Ribosomal RNA small subunit methyltransferase D is a bacterial enzyme that methylates 16S ribosomal RNA, and the target here was the protein from Chromatiales. The site consisted mostly of loops, in which prolines and aromatic side chains lay among charged residues, many of them acidic.

Target sequence: MPSTPKGRSPARGEQVRIIGGEWRSRRLRFPPARDLRPTPDRVRETLFNWLGQDLAGWRVLDLFAGSGVLGIEALSRGAAWVGFVERSARVARSLEENLARLDAPAERFTIWAMNARHWWSSPPQRFEGPIDLVFLDPPFRQPELLQEALDALAEAPWLAEDARVFVEGGAPESLRLPERFVVSRETRAGESRSLLLDRAG

Starting nanobody (VHH) sequence: QWQLVESGGGLVQAGGSLRLSCTASGFTFNTRAFGWYRQTAGNEREWVAFIGSRGNTIYADSVKGRFTISRDNAKNTVYLQMNSLKPEDTAVYYCAAWVFGIRGSNHWGQGTPVTVSS

A model of the two together, with the target as the first chain:
């Protein structure tokens, strides 16, 4: 009979570490989920090297938060505020628990358990903007959702005129960039394509 | 120094209309996004309408179809046309300009009170 690994303990859950900033080396925990895939360490390191080490004053939107690792990394590097949008209430609670374990000040983040499409169509009322940085990491195999998000961001009056947008993996070659965005950095790993976008003036 | 001056508030009966104006000085108007916010006593400010530098807009659900935000770049002015006013629209209305930088902070005017009587 095939044996199940002994010790179906919390140690078998998914973990990811914070790479830099105030919480460097701290670990985040999140439940196993079919659609939940944290951004790899190498990709996160590359992104934050592109962005710089200090995000003081920036307002960040993690529009498909998942584990929240991108938004939490931004907080660790000094972002003034991060908004996390995550449709799964269970995953959003796990994100909240991680932020609590980090002693993250409540005024430096907001977690919205809601659909991202709804969020960009009708932002929550106490949202003040502007947003300086957006992370786009939509669920795997949903390139249409990525395109919809980019199109919405191009027309969003709440996105800062000098805002940056990170598209993590899965950017298809057919992806149509809105006129207002230009690629400033790009990285590829096999067929995985990640982009850092700037506003075109 | 950056200045925002709101005007046009006042007392109006339900169903009536008001036009708020926000005149900006001391910064480049054409490249800025602007917003109208409102605040009732004891509550946080809530956004009402945003307008980007290209004239693109978004409205809070509670005002959609009744309020229109617009800008006149030649006059450095942002407007909020408020139609079909309801008592729940009673608030102090603030114009804000979004400033890029380390702390993406808004610049606020002093506010213009609007009272809608039933």
């Amino acid at each position: 009979m095939p044996s199940t690994p002994k010790g179906r303990s919390p140690a078998r859950g998914e973990q990811v570490r914070i790479i830099g900033g105030e919480w460097r080396s701290r670990r985040l925990r999140f439940p196993p989920a079919r659609d939940l895939r944290p951004t790899p360490d190498r990709v996160r390191e590359t992104l934050f090297n592109w962005l710089g080490q200090d995000l003081a004053g920036w307002r960040v939107l993690d529009l498909f938060a998942g584990s929240g690792v991108l938004g939490i990394e931004a907080l660790s590097r000094g972002a003034a505020w991060v908004g996390f949008v995550e449709r799964s209430a269970r995953v959003a609670r796990s994100l909240e628990e991680n932020l609590a374990r980090l002693d993250a000040p409540a005024e430096r983040f907001t977690i919205w358990a809601m659909n991202a499409r709804h969020w960009w169509s009708s932002p929550p009322q106490r949202f003040e903007g502007p947003i300086d940085l957006v992370f786009l990491d939509p669920p795997f195999r949903q390139p249409e959702l990525l395109q919809e998000a980019l199109d919405a961001l191009a027309e969003a009056p709440w996105l800062a005129e000098d805002a940056r947008v990170f598209v993590e993996g899965g950017a298809p070659e057919s992806l149509r960039l809105p006129e207002r965005f230009v690629v400033s950095r790009e990285t590829r790993a096999g067929e995985s394509r990640s982009l850092l976008l700037d506003r075109a003036g | 120094q950056w200045q925002l001056v709101e005007s046009g508030g006042g007392l109006v009966q339900a169903g009536g209309s008001l036009r708020l104006s926000c005149t900006a000085s001391g910064f480049t108007f054409n490249t800025r996004a602007f917003g109208w916010y409102r605040q009732t006593a004891g509550n946080e400010r809530e956004w009402v309408a945003f307008i980007g530098s290209r004239g693109n807009t978004i409205y809070a659900d509670s005002v959609k179809g009744r309020f229109t935000i617009s800008r006149d770049n030649a006059k450095n002015t942002v407007y909020l046309q408020m139609n079909s006013l309801k008592p729940e629209d009673t608030a102090v209305y603030y114009c804000a300009a979004w400033v890029f930088g380390i702390r993406g902070s808004n610049h606020w005017g002093q506010g213009t009170p609007v009272t809608v009587s039933s």

All structures and outcomes described here were computed, and experiments might show different effects on binding. Residues are numbered sequentially along each chain, without an antibody numbering scheme.

In the starting model, the binder's Phe50, Ile58 and Trp98 gathered around target Pro157, while framework Trp47 lay along the target loop from Pro123 to Gln125. Polar residues of the binder's CDR2 met target Glu155 and Glu161. Each variant was made from the best design so far, initially this one, and compared with it.

## Variant 1: Phe50 and Gly52

The CDR2 substitutions F50W and G52L were strongly disfavored by the calculation. Phe50 had rested against target Phe127, Pro157 and Trp158, while Gly52 only grazed Pro157. Both replacements added bulk and may have crowded this patch, but the variant had no reliable binding geometry in which to check.

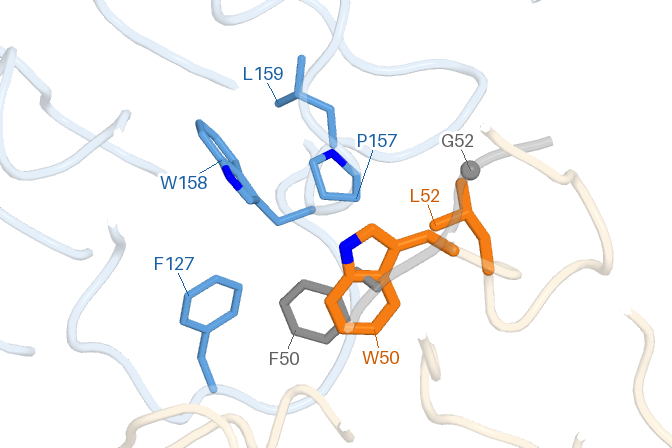
F50W and G52L near target Phe127, Pro157 and Trp158, with old side chains in gray, new ones in orange and target residues in blue. Each close-up shows one of several predicted models, with close polar atoms joined by dashes; the description keeps to bonds found in a majority of the models.

## Variant 2: Ile58 and Trp98

Combining I58W in CDR2 with W98H in CDR3 was also heavily disfavored. Ile58 had contacted target Pro123 and Pro157, and Trp98 had covered target Gly129, Pro130, Pro157 and Trp158. No dependable complex emerged. Excess bulk at the first position or lost nonpolar surface at the second could have been responsible.

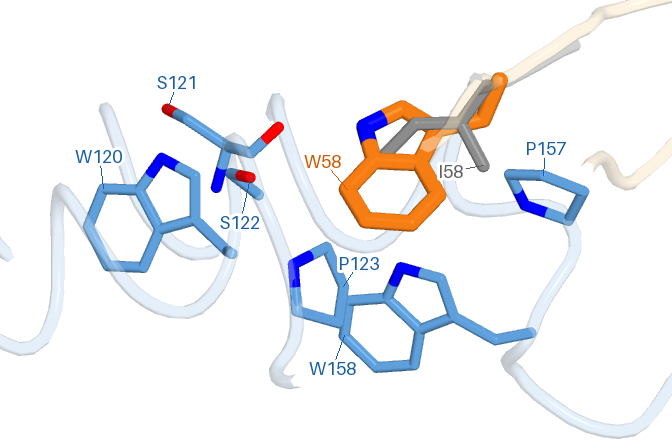
I58W overlaid on the earlier pose, near target Trp120, Pro123 and Pro157.

## Variant 3: Ile58 and Trp98 again

The calculation strongly disfavored I58A with W98F. Both binder positions stayed hydrophobic, yet the nanobody could not be placed with confidence. The smaller side chains may have fallen short of the target's prolines, which would mean that shape mattered as well as nonpolar character.

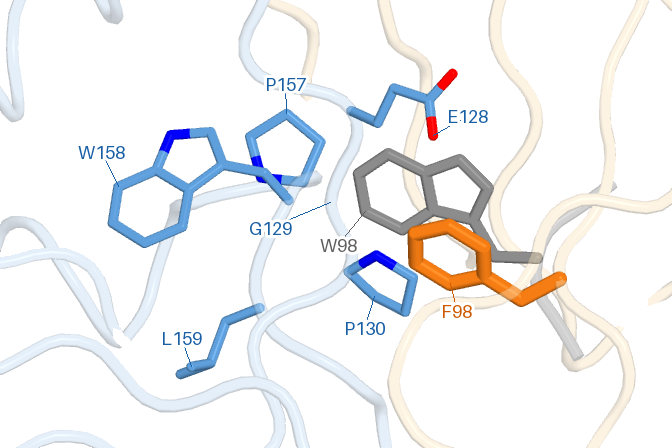
W98F overlaid on the earlier pose, near target Gly129, Pro130, Pro157 and Trp158.

## Variant 4: Trp98

On its own, W98K was disfavored by a wide margin, with no trustworthy pose. The binder's indole had offered a broad, flat face to target Pro130, Pro157 and Trp158. Lysine, flexible and charged, probably could not replace that packing, and would be costly to withdraw from water.

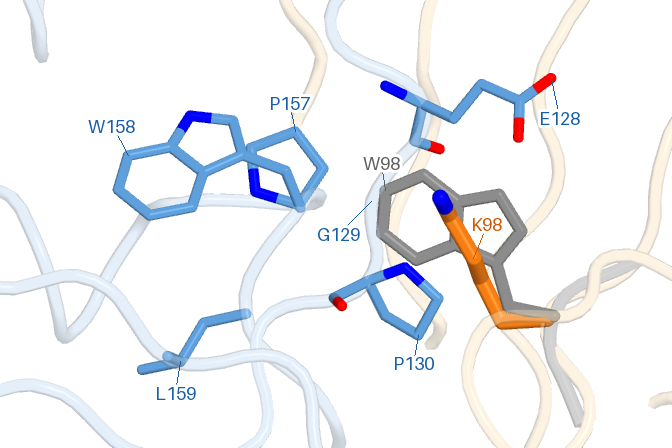
W98K overlaid on the earlier pose, near target Pro130, Pro157 and Trp158.

## Variant 5: Asn56 and Phe100

N56S in CDR2 and F100V in CDR3 were together strongly disfavored. Asn56 had hydrogen-bonded to the backbone of target Glu155, and Phe100 had lain against target Glu161 and Asp162. Shortening either side chain could have removed its contact, but the modelled complex was too uncertain to tell.

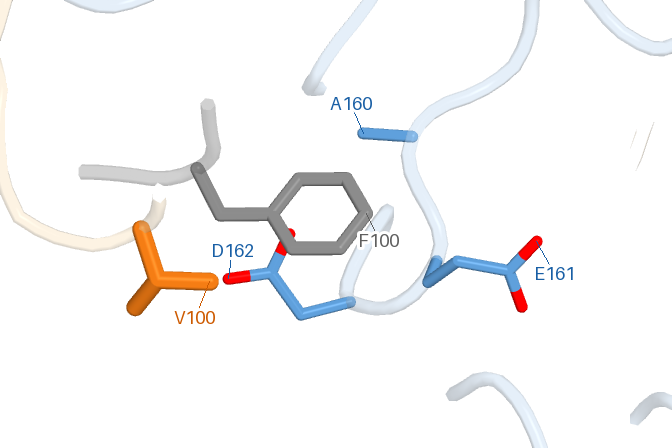
F100V overlaid on the earlier pose, near target Ala160, Glu161 and Asp162.

## Variant 6: Ser53 and Arg103

The variant carrying S53N and R103S was sharply disfavored. Ser53 in CDR2 had formed a hydrogen bond with target Glu161, while Arg103 in CDR3 had leaned on target Gly57. Altered hydrogen-bond geometry was one possible cause, although without a reliable pose the contacts offered no firm explanation.

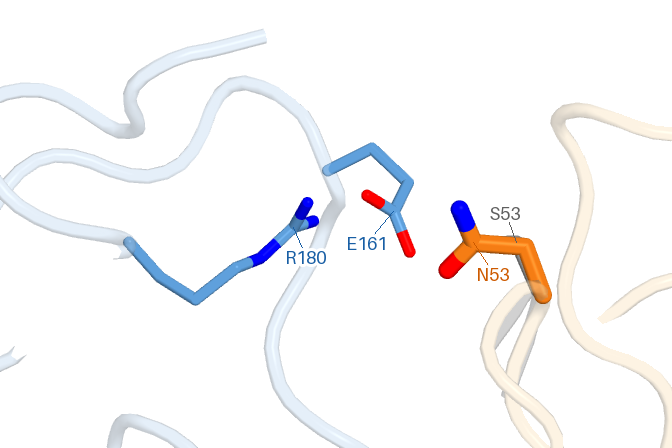
S53N overlaid on the earlier pose, near target Glu161 and Arg180.

## Variant 7: Ile51 and Ser53

The calculation was essentially indifferent to I51A with S53K, and the starting design was retained. Binder position 51 brushed target Pro157 with either side chain. Lys53 lay against target Glu161 in place of the serine's hydrogen bond. Elsewhere, binder Glu44 gained contact with target Arg126, and binder Arg103 with target Trp58 and Asp132, perhaps offsetting that loss.

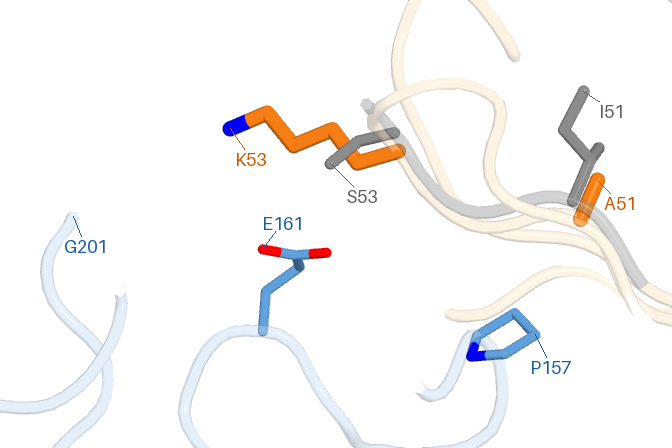
S53K and I51A near target Pro157 and Glu161.

## Variant 8: Ala33 and Ile58

A33K in CDR1, paired with I58R in CDR2, was strongly disfavored. Ala33 had made marginal contact with target Pro157, and Ile58 had sat against both that ring and target Pro123. No convincing pose remained, plausibly because long cationic side chains suited this nonpolar surface poorly.

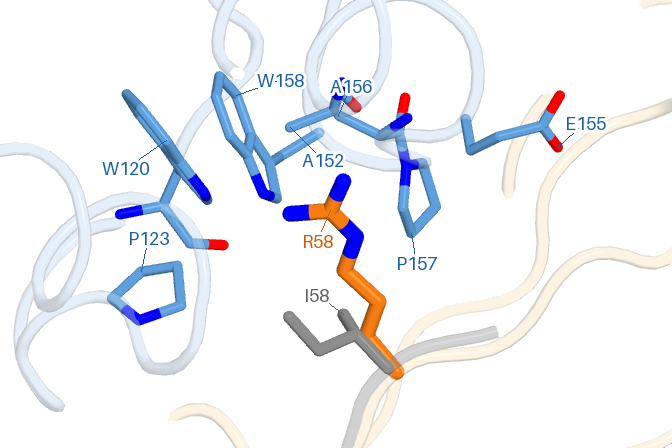
I58R overlaid on the earlier pose, near target Pro123, Glu155 and Pro157.

## Variant 9: Ile58 and Ile102

The calculation heavily disfavored I58A with I102L and left the binder's placement uncertain. Ile102 in CDR3 had scarcely reached target Gly57, so lost packing between binder Ile58 and the target's prolines seemed the likelier cause. Position 58, however, was never changed alone.

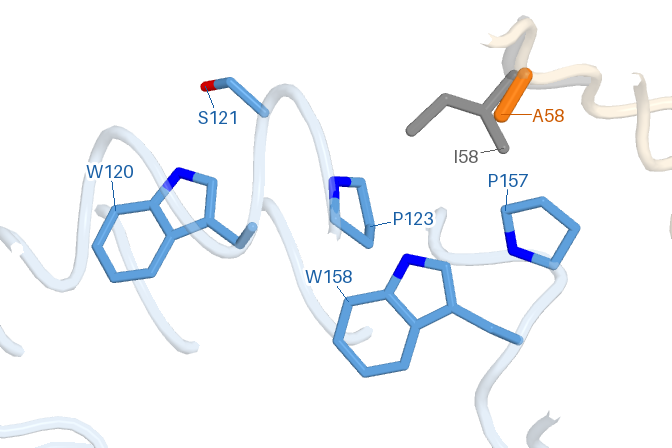
I58A overlaid on the earlier pose, near target Pro123, Pro157 and Trp158.

## Variant 10: Asn56

The single substitution N56W was strongly disfavored. It removed the small CDR2 amide that had bonded to the backbone of target Glu155, and no credible complex resulted. A bulky indole presumably could not reproduce that bond in the same space.

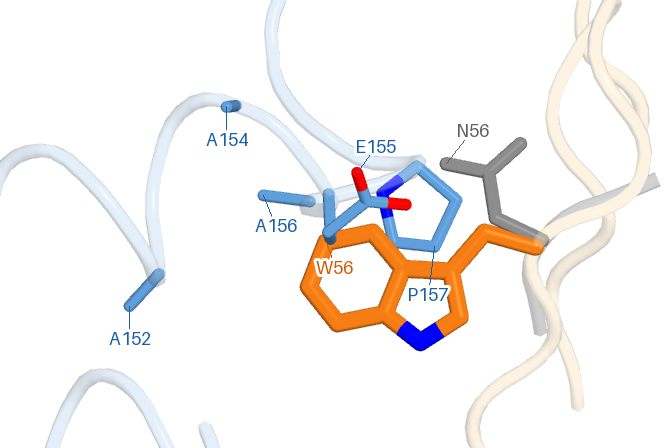
N56W overlaid on the earlier pose, near target Ala154, Glu155 and Pro157.

## Variant 11: Gly101

G101D in CDR3 was likewise disfavored by a large margin. Gly101 had only skimmed target Gly57, so lost contact hardly explained the result, and the variant had no dependable pose. The loop may have needed glycine's backbone freedom, or the new carboxylate may have been repelled by the acidic site.

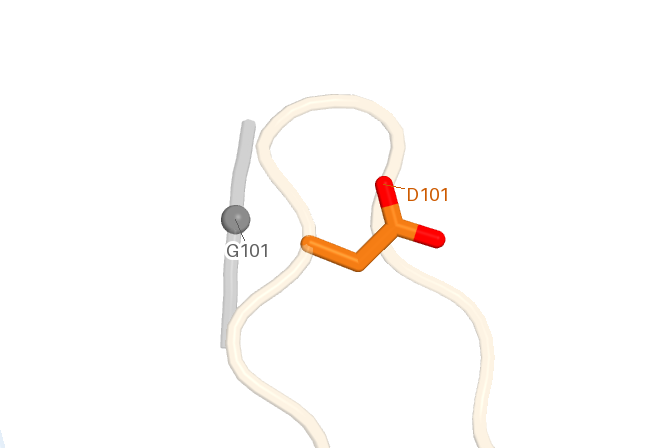
G101D overlaid on the earlier pose, with no target residue close enough to be drawn.

## Variant 12: Ser53 and Phe100

S53D with F100T was favored by the calculation and became the best design so far. Binder Asp53 exchanged the serine's hydrogen bond to target Glu161 for a salt bridge with target Arg180. Binder Thr100 kept contact with Glu161 and added a hydrogen bond to it, which a phenyl ring could not supply.

Binder Arg32 also formed a salt bridge with Glu161, and binder Glu44 and Arg103 met target Arg126 and Asp132, respectively, although binder Arg54 lost its bridge to target Glu155. Better matching of polar partners probably accounted for the gain, but neither substitution could be credited separately.

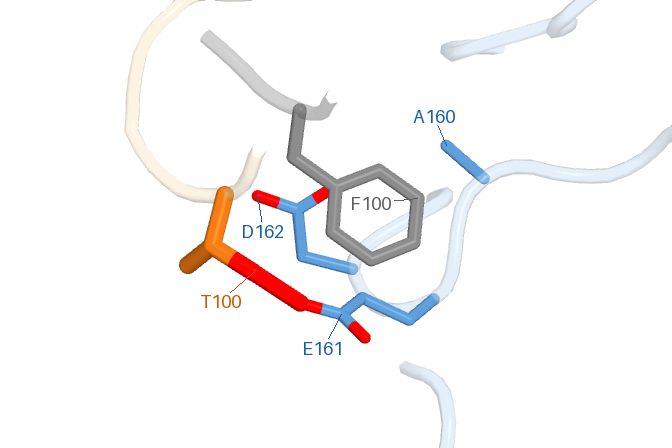
F100T near target Ala160, Glu161 and Asp162.

## Variant 13: Asp53

Against this new background, D53W was strongly disfavored. The binder lost the carboxylate that had paired with target Arg180 and could no longer be placed reliably. Since serine and lysine had both been accommodated here, the rigid bulk of tryptophan may have added to the penalty.

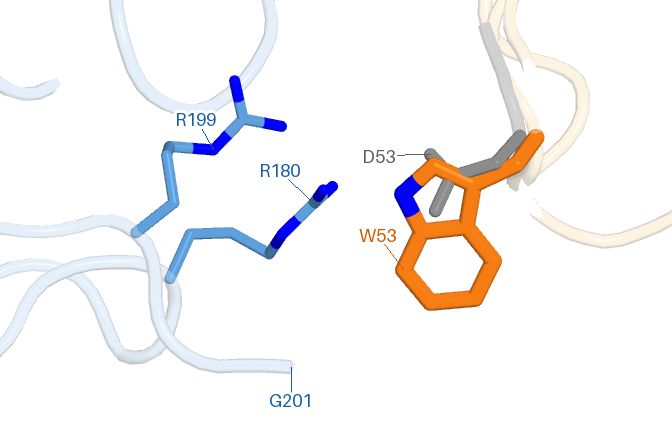
D53W overlaid on the earlier pose, near target Arg180, Arg199 and Gly201.

## Variant 14: Arg32 and Asp53

R32K with D53Y was disfavored, though less severely. Lys32 in CDR1 made no stable contact where arginine had paired with target Glu161, and binder Tyr53 lay against Glu161 instead of bridging to target Arg180. Binder Thr100 shifted its hydrogen bond to target Asp162, while binder Arg54 and Arg103 lost some packing. The missing salt bridges were a plausible cause, their individual shares unknown.

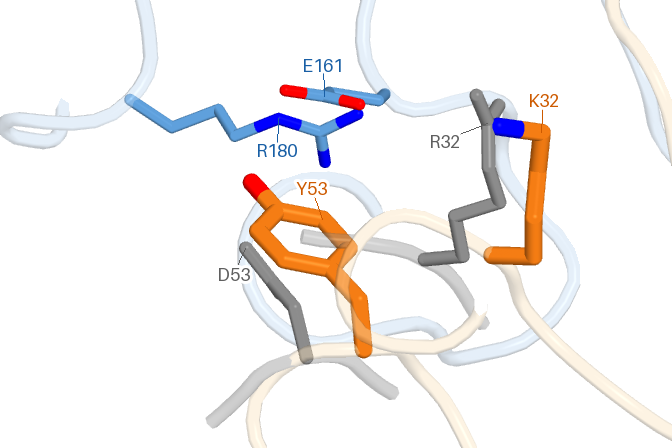
D53Y and R32K near target Glu161 and Arg180.

## Variant 15: Arg54

The calculation strongly disfavored R54L, which gave no secure pose. In the best design so far, this CDR2 arginine had formed a salt bridge with target Glu179 and lain against target Arg180 despite their like charges. Leucine removed that repulsion, but apparently sacrificed more in lost attraction and packing.

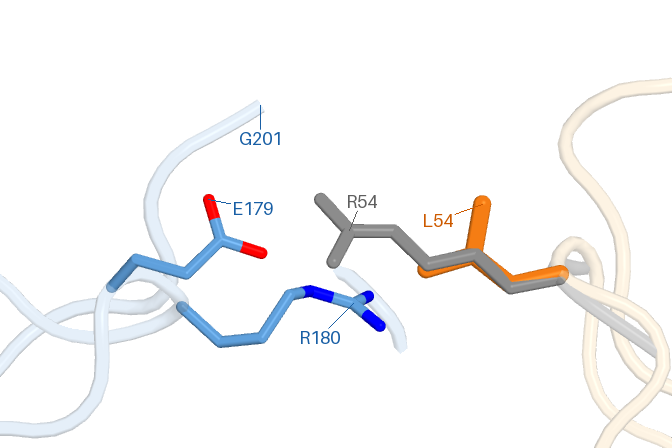
R54L overlaid on the earlier pose, near target Glu179 and Arg180.

## Variant 16: Thr57 and Arg103

T57S with R103P was favored, and both were carried forward. Binder position 57 only grazed target Pro157 before and after. In CDR3, Pro103 kept contact with target Trp58 but gave up the arginine's interactions with target Asp132 and Asp162, salt bridges included. The backbone of binder Gly101 gained a hydrogen bond to Asp162.

Proline sits well against aromatic rings and may have steadied the loop, while exposed salt bridges often contribute little. A role for Ser57 could not be excluded.

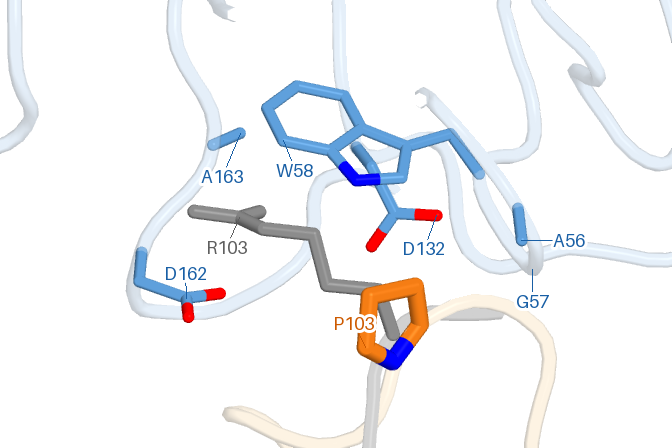
R103P near target Trp58, Asp132 and Asp162.

## Variant 17: Ser105

The calculation favored S105K, and this variant became the best design so far. Neither residue at this CDR3 position made a lasting target contact, although framework Ala60 gained one with target Gln125. The contacts did not readily explain the gain; longer-range attraction to the acidic site was one possibility.

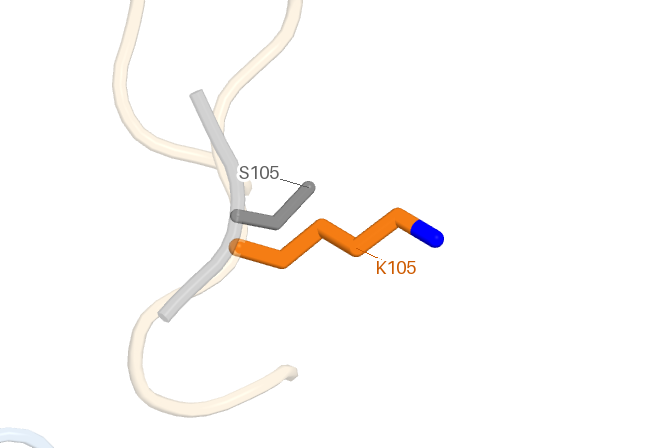
S105K, with no target residue close enough to be drawn.

## Variant 18: Ser57

The reversion S57T was neither favored nor disfavored, and Ser57 was kept. The binder's serine by then had no persistent contact, whereas threonine lightly touched target Pro157, and binder Lys64 gained a hydrogen bond to target Ser122. This neutrality suggested that R103P had supplied most of the advantage in variant 16.

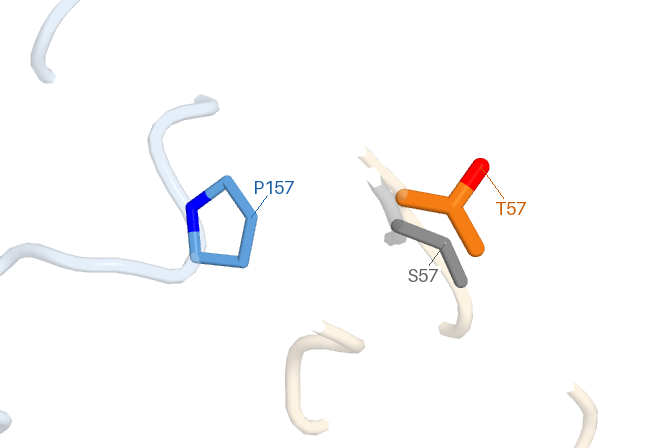
S57T near target Pro157.

## The overall design and the target's preferences

Variant 17 was the best overall. It carried S53D, T57S, F100T, R103P and S105K, had a confidently modelled interface, and was strongly favored over the start.

Final sequence: QWQLVESGGGLVQAGGSLRLSCTASGFTFNTRAFGWYRQTAGNEREWVAFIGDRGNSIYADSVKGRFTISRDNAKNTVYLQMNSLKPEDTAVYYCAAWVTGIPGKNHWGQGTPVTVSS

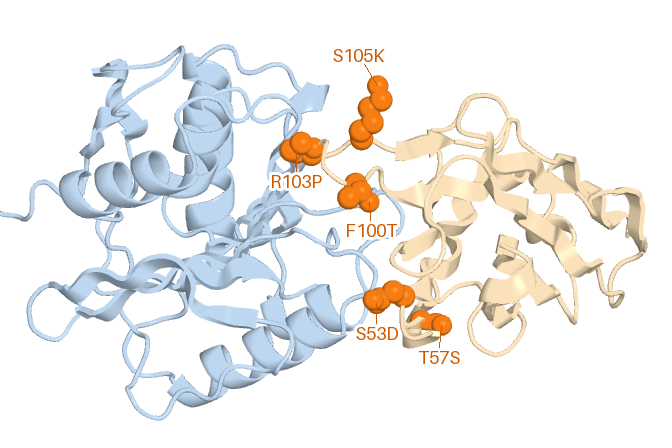
The final complex, with the target in pale blue, the binder in pale orange and side chains differing from the start as orange spheres.

The predictions favored a binder with a fitted nonpolar center: Phe50 against target Phe127, Pro157 and Trp158, Ile58 against target Pro123 and Pro157, and Trp98 over target Gly129 and Pro130. The framework extended this surface, with Trp47 and Tyr37 bonding to the target backbone and Glu44 pairing with target Arg126, although these positions were not varied.

Around that center, they favored matched polar partners. In CDR2, this meant an acid at 53 for target Arg180, arginine at 54 for target Glu179, and a small amide at 56 for the backbone of target Glu155. In CDR3, it meant threonine at 100 for target Glu161 (favored together with binder Asp53), glycine at 101, proline at 103 against target Trp58, and lysine at 105. Binder position 57 accepted serine or threonine.

The binder changes to avoid, on these predictions, were lysine at 98, large aromatics at 53 or 56, leucine at 54 and aspartate at 101. Resizing the central hydrophobic side chains or placing a charge at 58 also appeared unfavorable, though that evidence came only from paired substitutions.